# Shaping a nanobody against a single-stranded DNA-binding protein

The target is a single-stranded DNA-binding protein from Bacteroidota: MMTTKNKVQLIGRMGMNPELNTLPTGTKMTKFSLAVNEGYKNSQGEFVKQTFWFNLVAWGKTAEAIVKNFEKGSEVAIEGKLQSHEYADKEGIKRRTIDILVSQIEKYESPEPKVAPVEFM

The starting binder is a nanobody: QVQLQESGGGLVQPGGSLRLSCAASGSINSGDFVGWYRQAPGKQREPVAISSSYGPEKYAEPVKGRFTISRDNAQNKVYLQMNSLKPEDTAVYYCWLFDFHDNTVSWGQGTQVTVSS

The predicted pose of the binder on its target:
């Protein structure tokens, strides 16, 4: 019962409406971006927010469910793994990207209201 | 958009073998999907084989164990080795490429395979 050593868990907001693409074989896929916000207090006690963007890919029934149930701004919890891809751009230059292959996705229901970071006025 | 050109088709007796080749005018990248379709007279196009970096090669049931897809990304080529050919394999064979980066599909012109005595 070996576990994989390539696992990602993220909570974030979708940066776009996902669109369903169909390969010639009939296989479904979707790609979308996920904004993950992380916050910390700086040395002055101020809440500072950082946003990290990730590229997500889903296949098959997962792709169909994502397109059906979620839209830009949807807050979701995802589970998946990292994958890297190499491609040549239109100038022939080799590029690399890192994508997250989604295995699980669900709507995230935050238990706490969002707090505005205006602590110093 | 990548241009694709098939070759290697022809007339062969039942039980024979052919190797189809598909040359791409541009890069075939590791994330791209490549595959083969075929269209027999009076029938719709049907999938034959698919290759990707996201899993093992997949084959249509009628060709499993007889056909093998392979790819050479360094030479921008895709191959279909067809063994134990049957008359029902008679069709025009098309290669295709799904560009993972821009979500576009390219199709080749097709090459005729005829299996008959």
């Amino acid at each position: 019962m070996m576990t994989t050593k390539n696992k990602v868990q993220l909570i974030g907001r979708m940066g776009m409406n996902p669109e369903l693409n169909t390969l010639p074989t009939g296989t479904k896929m979707t790609k979308f971006s996920l904004a993950v916000n992380e916050g910390y207090k700086n040395s002055q006690g101020e809440f500072v927010k950082q946003t990290f963007w990730f590229n997500l890919v889903a296949w098959g029934k997962t792709a169909e469910a994502i397109v059906k149930n979620f839209e830009k701004g949807s807050e979701v919890a995802i589970e998946g793994k990292l994958q890297s891809h190499e491609y040549a751009d239109k100038e022939g230059i080799k590029r690399r990207t890192i994508d997250i292959l989604v295995s699980q996705i669900e709507k995230y229901e935050s238990p706490e209201p969002k707090v505005a970071p205006v602590e110093f006025m | 958009q990548v241009q694709l050109q098939e070759s290697g088709g022809g007339l062969v007796q039942p039980g024979g073998s052919l190797r189809l080749s598909c040359a791409a005018s541009g890069s075939i990248n590791s994330g791209d999907f490549v595959g083969w379709y075929r269209q027999a007279p009076g029938k719709q196009r049907e999938p034959v084989a698919i290759s990707s970096s996201y899993g093992p090669e997949k084959y249509a049931e009628p060709v499993k164990g007889r056909f093998t897809i392979s790819r050479d990304n360094a030479q921008n080529k895709v191959y279909l080795q067809m063994n134990s050919l049957k008359p029902e394999d008679t069709a025009v064979y098309y290669c295709w490429l799904f560009d993972f980066h821009d979500n576009t599909v390219s199709w080749g012109q097709g090459t005729q395979v005829t299996v008959s005595s």

The site lies mostly on the target's strands. Its Leu23, Met29, Val57 and Trp59 offer nonpolar surface, with Pro24 and Thr25 in an adjoining loop, while Asn21, Lys31, Gln83, His85 and Asp99 supply polar groups. Numbering runs sequentially along each chain and follows no antibody scheme.

All structures and binding effects here, however plausible, are computed rather than measured. Each round makes replacements in the best design so far, the template, and is judged against it.

## CDR1 and the CDR3 aromatics

What happens when the binder takes G31K, S52N and F98Y together? Gly31 in CDR1 only grazes target His85 and Glu86, Ser52 in CDR2 has no lasting contact, and Phe98 in CDR3 rests on target Leu23. The variant ranks better and becomes the template. Binder Lys31 lies against target His85 and forms a salt bridge with Asp99, Tyr98 covers target Pro24 and Met29 as well as Leu23, and Asn52 remains unengaged. The charge pair and the broader packing could both help.

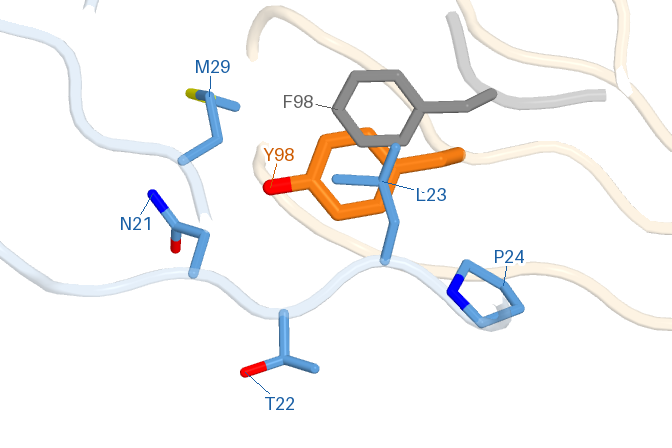
F98Y, with the old side chain in gray, the new one in orange, and target residues including Leu23, Pro24 and Met29 in blue. Throughout, dashed lines are the polar contacts of just the one model drawn; the text goes by what most predictions agree on, which may be fewer bonds.

How does CDR3 respond to Y98I, F100Y and N103R? Tyr98 holds the patch just described, Phe100 lies on target Met29, Lys31 and Val57, and Asn103 touches target Asn21 and hydrogen-bonds to that same lysine. This design ranks far worse, with no reliable placement on the target. Losing the ring at 98 or bringing arginine near a lysine may be responsible.

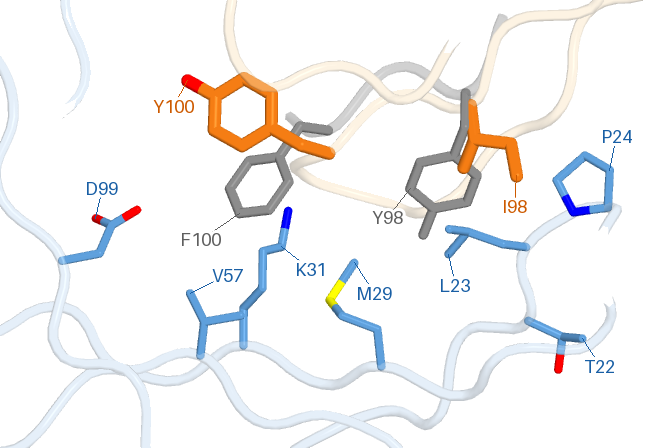
Y98I and F100Y, laid onto the template's pose near target Leu23, Met29, Lys31 and Val57.

What about N29V, S30A and Y98D? Asn29 brushes target Tyr87, Ser30 hydrogen-bonds to the backbone of target Glu86, and Tyr98 covers target Leu23, Pro24 and Met29. The result is a far poorer predicted binder whose position is uncertain. A carboxylate is costly to bury against nonpolar groups, making Asp98 a suspect, though the CDR1 replacements may contribute.

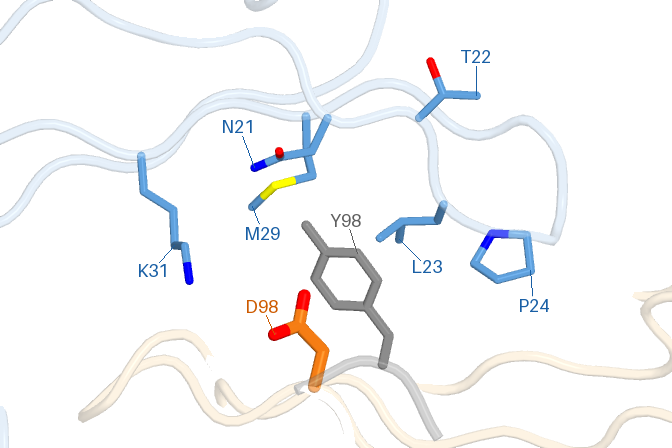
Y98D beside target Leu23, Pro24 and Met29.

What does N103S do alone, at the asparagine that meets target Asn21 and Lys31? It ranks worse, and no dependable binding arrangement emerges. Serine can form hydrogen bonds too, but it is shorter and probably reaches the lysine less easily.

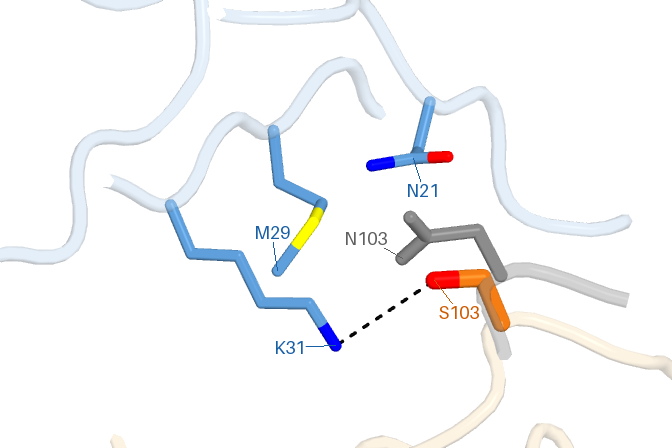
N103S near target Asn21, Met29 and Lys31.

## The strands bearing target Trp59 and His85

What is a hydroxyl worth in CDR2? Y54F removes it from a tyrosine that sits against target Trp59, Gln83 and His85 and hydrogen-bonds to His85 and Asp99. The variant ranks about the same, so the template keeps Tyr54. Phenylalanine gives up those bonds but adds packing with target Val57, Asp99 and Leu101 and a backbone hydrogen bond to Gln83. The gains seem to balance the losses.

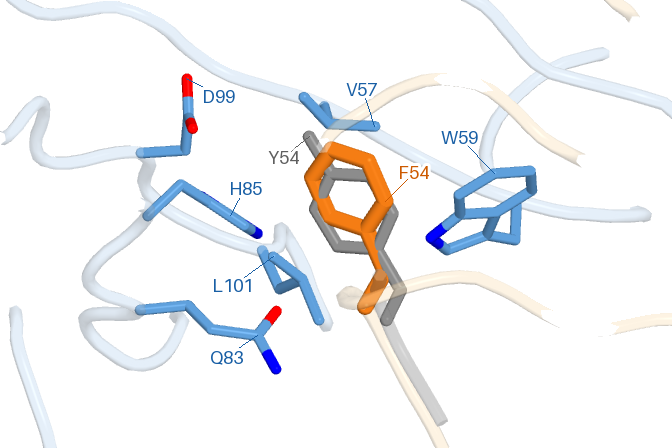
Y54F among target Val57, Trp59, Gln83, His85, Asp99 and Leu101.

How does a branched side chain compare with a ring? F100I replaces the phenylalanine that lies on target Met29, Lys31 and Val57 and bonds to the lysine through its backbone. It is expected to reduce affinity sharply, and the nanobody cannot be placed with confidence. Hydrophobicity alone appears insufficient where a broad, flat ring can span several side chains.

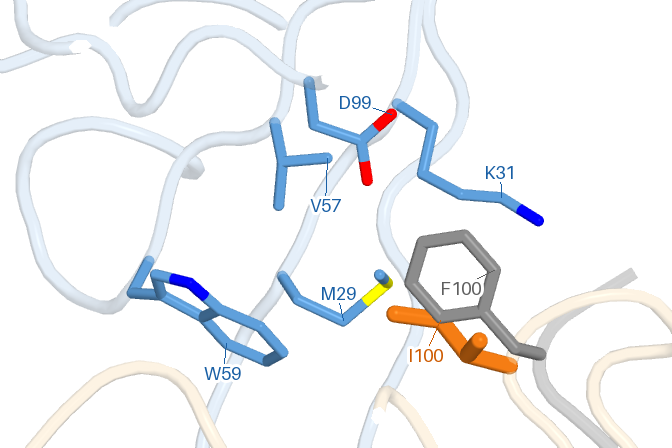
F100I beside target Met29, Lys31, Val57 and Trp59.

What if K31G restores the binder's original glycine, removing the lysine that touches target His85 and pairs with Asp99? The design ranks far worse and has no settled pose. This single reversal shows that the template depends on its lysine, probably through the salt bridge, although glycine may also loosen the loop.

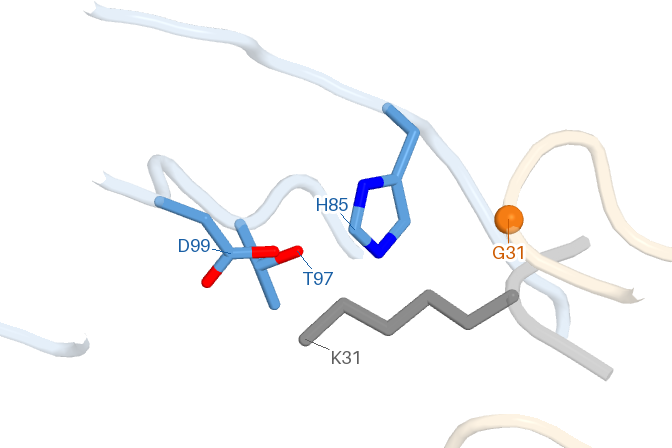
K31G in the binder, near target His85, Thr97 and Asp99.

How do new charges fare when S30K and S53D come with V105A? Ser30 bonds to the target backbone at Glu86, Ser53 lightly touches target His85, and Val105 rests on target Pro24. The combination is a far poorer predicted binder, without a trustworthy pose. The charges may lack partners and alanine offers less packing, but these effects cannot be separated.

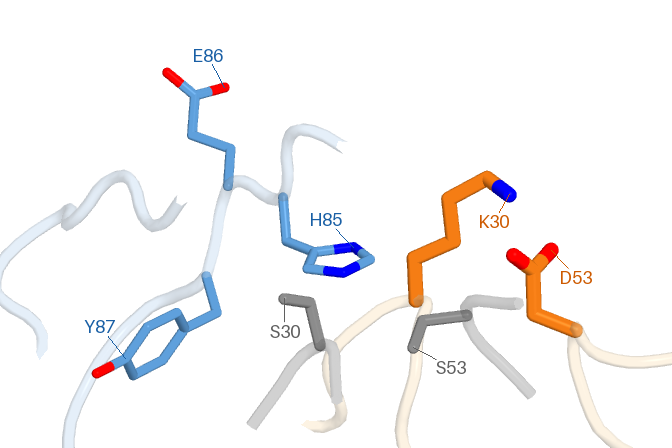
S30K and S53D beside target His85, Glu86 and Tyr87.

What follows from G55F, F100W and N103D? Gly55 has no regular partner, Phe100 lies on target Met29, Lys31 and Val57, and Asn103 meets target Asn21 and Lys31. Together the replacements are expected to enhance affinity, and all enter the template. Phe55 and Trp100 both reach target Trp59, with Trp100 keeping its predecessor's contacts, and Asp103 forms a salt bridge with target Lys31. Binder Tyr54 gains a backbone hydrogen bond to target Gln83, while binder Ile50 leaves target Thr25. Wider aromatic coverage and complementary charge are plausible reasons, though no single replacement can claim the credit.

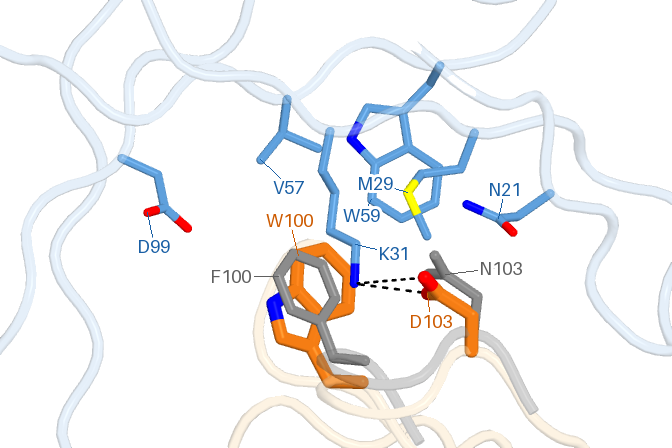
F100W and N103D with target Asn21, Met29, Lys31, Val57 and Trp59.

## CDR2 and its neighbouring loops

What comes of K31T, F33I and Y54Q? Binder Lys31 now engages target His85, Thr97 and Asp99, Phe33 touches target Leu23 and Trp59, and Tyr54 reaches target Val57, Trp59, Gln83, His85 and Asp99. The variant ranks worse. Thr31 keeps only His85, Ile33 retains the old partners, and Gln54 touches Gln83 and Trp59, hydrogen-bonding to the latter. Binder Ser53 also loses its hydrogen bonds. Releasing target Asp99 and giving up aromatic surface probably both matter.

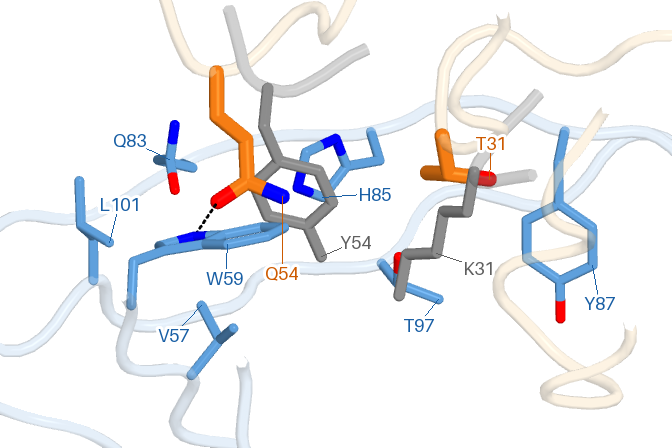
Y54Q and K31T near target Trp59, Gln83, His85 and Thr97.

What if CDR2 alone changes, through S53F, Y54H and F55I? Ser53 hydrogen-bonds to target Gln83 and His85, Tyr54 spans the patch just described, and Phe55 leans on target Trp59. This is a poorer predicted binder. Phe53 touches His85 without the serine's bonds, His54 keeps only Trp59 and His85, and Ile55 finds no steady partner. Binder Ile50 regains target Thr25, apparently too little to offset the thinner CDR2 contact.

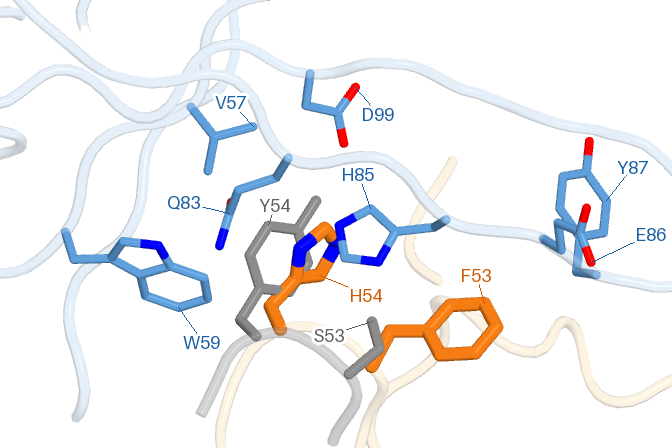
Y54H and S53F among target Trp59, Gln83, His85 and Asp99.

How does Y54P fare in place of the ring lying against target Val57, Trp59, Gln83 and His85? It ranks far worse, leaving the binding geometry unresolved. Proline has little reach and restricts the backbone, so it may both remove packing and distort the loop.

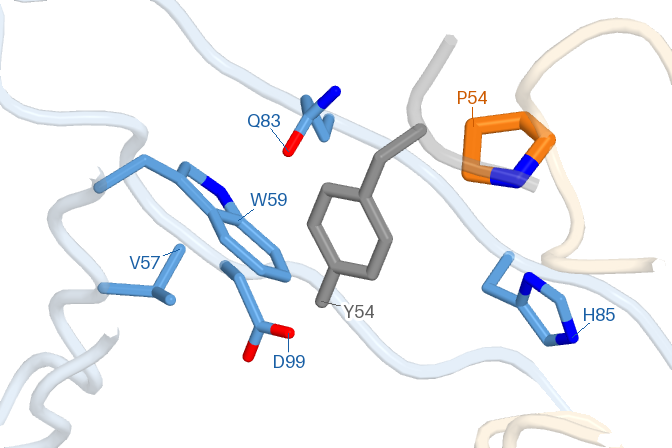
Y54P beside target Val57, Trp59, Gln83, His85 and Asp99.

Over in CDR3, what does D103W do to a position that touches target Asn21 and pairs with target Lys31? It is expected to reduce affinity greatly, and no reliable complex is predicted. Tryptophan forfeits the salt bridge and may crowd the site. Taken with the serine result, this suggests a preference for a polar group with the reach of asparagine or aspartate.

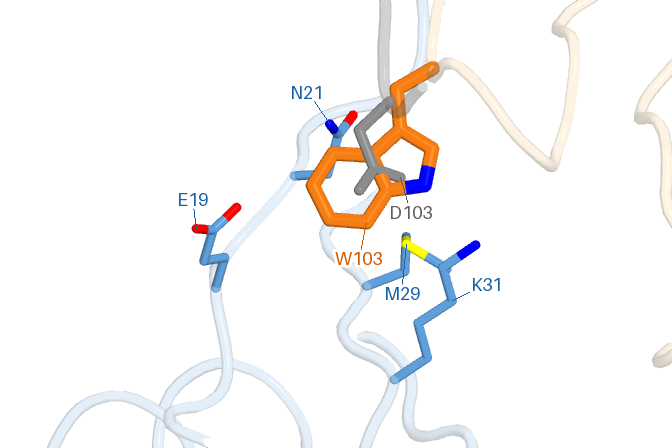
D103W near target Glu19, Asn21, Met29 and Lys31.

And S30F, S53N and Y54K together? Ser30 bonds to the target's Glu86 backbone and Ser53 to its Gln83 and His85, while Tyr54 packs around target Trp59 and bonds to Asp99. The design ranks far worse and cannot be positioned reliably. A lysine could in principle pair with Asp99, but its flexible chain may be a poor substitute for a ring. The other replacements may share the blame.

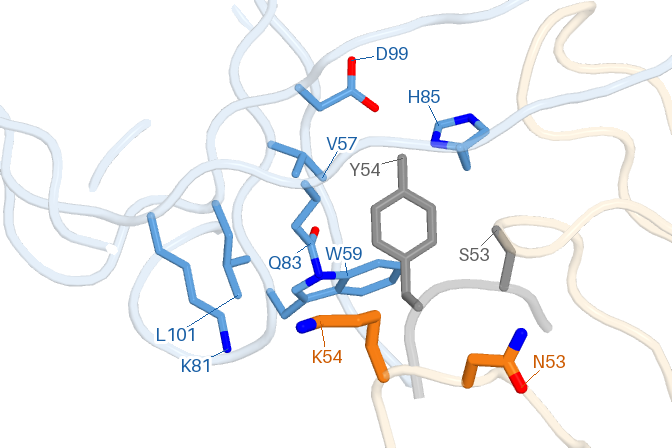
Y54K and S53N with target Trp59, Lys81, Gln83, His85 and Asp99.

## Around target Pro24

What is the effect of S30R, W96Y and Y98Q? Ser30 holds the backbone of target Glu86, Trp96 rests on target Pro24 and Thr25, and Tyr98 covers target Leu23 and Met29. A far poorer predicted binder results, with no convincing pose. A smaller ring at 96 and a polar amide at 98 plausibly cover this largely nonpolar patch less well, and the arginine's part is unknown.

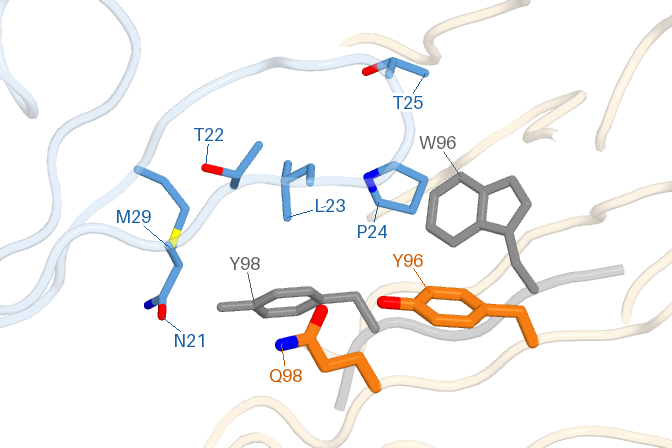
Y98Q and W96Y beside target Leu23, Pro24, Thr25 and Met29.

What if position 98 stays hydrophobic, with Y98L accompanying W96Y and Y54K? The outgoing CDR3 rings cover target Leu23, Pro24, Thr25 and Met29, and Tyr54 occupies the patch around target Trp59 and His85. This variant also ranks far worse, its placement uncertain. Weakening aromatic packing in separate regions at once may be the cause, so leucine itself cannot be judged.

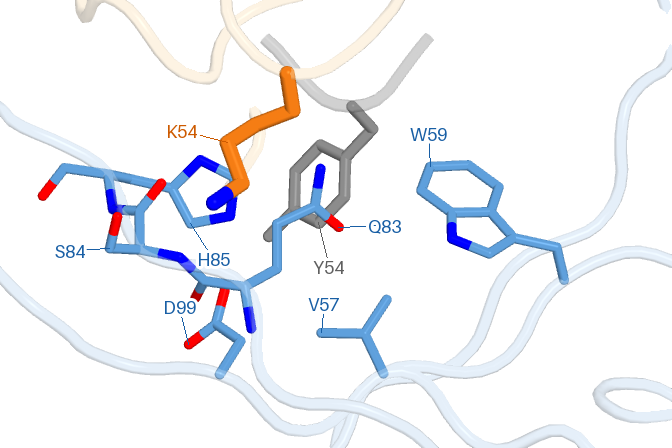
Y54K, laid onto the template's pose near target Trp59, Gln83, His85 and Asp99.

## The CDR1 contacts

What happens when S30V removes the hydroxyl from the serine that bonds to target Glu86's backbone? The design ranks better and becomes the template. Val30 nestles against target His85 and Tyr87. Binder Ser53 gains packing on target His85 and Tyr54 on target Asp99, although both lose their backbone bonds to target Gln83, and binder Lys31 loses its bond to target Thr97. Nonpolar contact with the rings may be worth more than a hydrogen bond for which water competes. Alanine, lysine, phenylalanine and arginine appear at this position only alongside other replacements, so their own effects remain open.

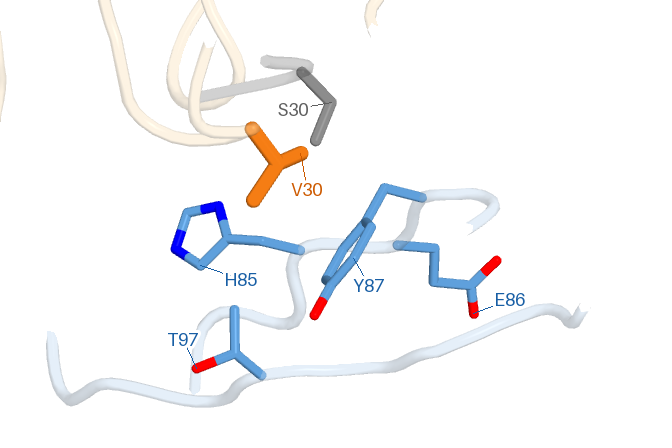
S30V beside target His85, Glu86, Tyr87 and Thr97.

What does F33Y do by adding a hydroxyl to the ring that touches target Leu23 and Trp59? It ranks far worse, and Phe33 stays. Tyrosine touches the same residues, so the contacts do not explain the drop. An unpaired hydroxyl in a tight space is one possibility.

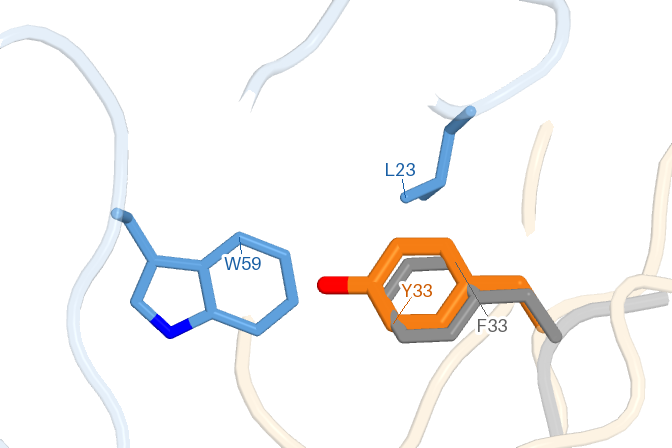
F33Y with target Leu23 and Trp59.

## The interface as a whole

The best design carries S30V, G31K, S52N, G55F, F98Y, F100W and N103D. It ranks far better than the starting nanobody, and its interface is predicted with confidence.

Its sequence is: QVQLQESGGGLVQPGGSLRLSCAASGSINVKDFVGWYRQAPGKQREPVAISNSYFPEKYAEPVKGRFTISRDNAQNKVYLQMNSLKPEDTAVYYCWLYDWHDDTVSWGQGTQVTVSS

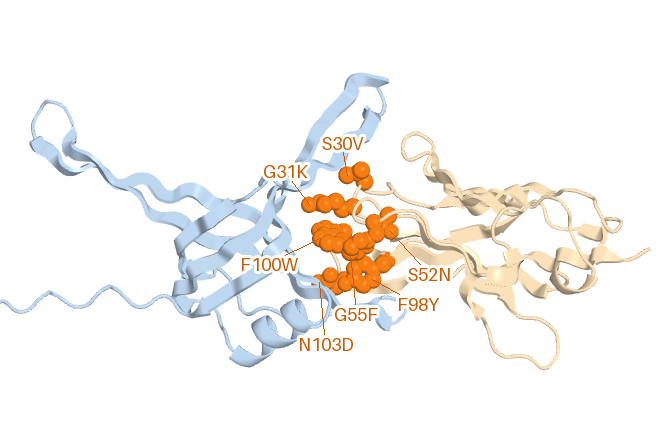
The whole final complex, with the target in pale blue, the binder in pale orange and side chains that differ from the start as orange spheres.

What does this target want from a binder? The predictions favor aromatic cover over its Leu23, Pro24, Met29, Val57 and Trp59. Single replacements support phenylalanine at binder position 33, tyrosine or phenylalanine at 54, and a ring at 100, where the best design has tryptophan. Binder Phe55, Trp96 and Tyr98 fit the pattern, though their evidence comes from combined replacements. Binder Tyr37, Val105 and Trp107 complete the contact around target Pro24.

Beside the rings, the predictions favor matched charges: binder Lys31 facing target Asp99, and binder Asp103 facing target Lys31, despite the like charge of target Glu19 nearby. At binder position 30 they prefer valine to serine against target His85 and Tyr87.

They argue against trading the binder's interface rings for aliphatic, polar or charged side chains, putting proline at 54, adding a hydroxyl at 33, stripping the lysine from 31, or making 103 as short as serine or as bulky as tryptophan.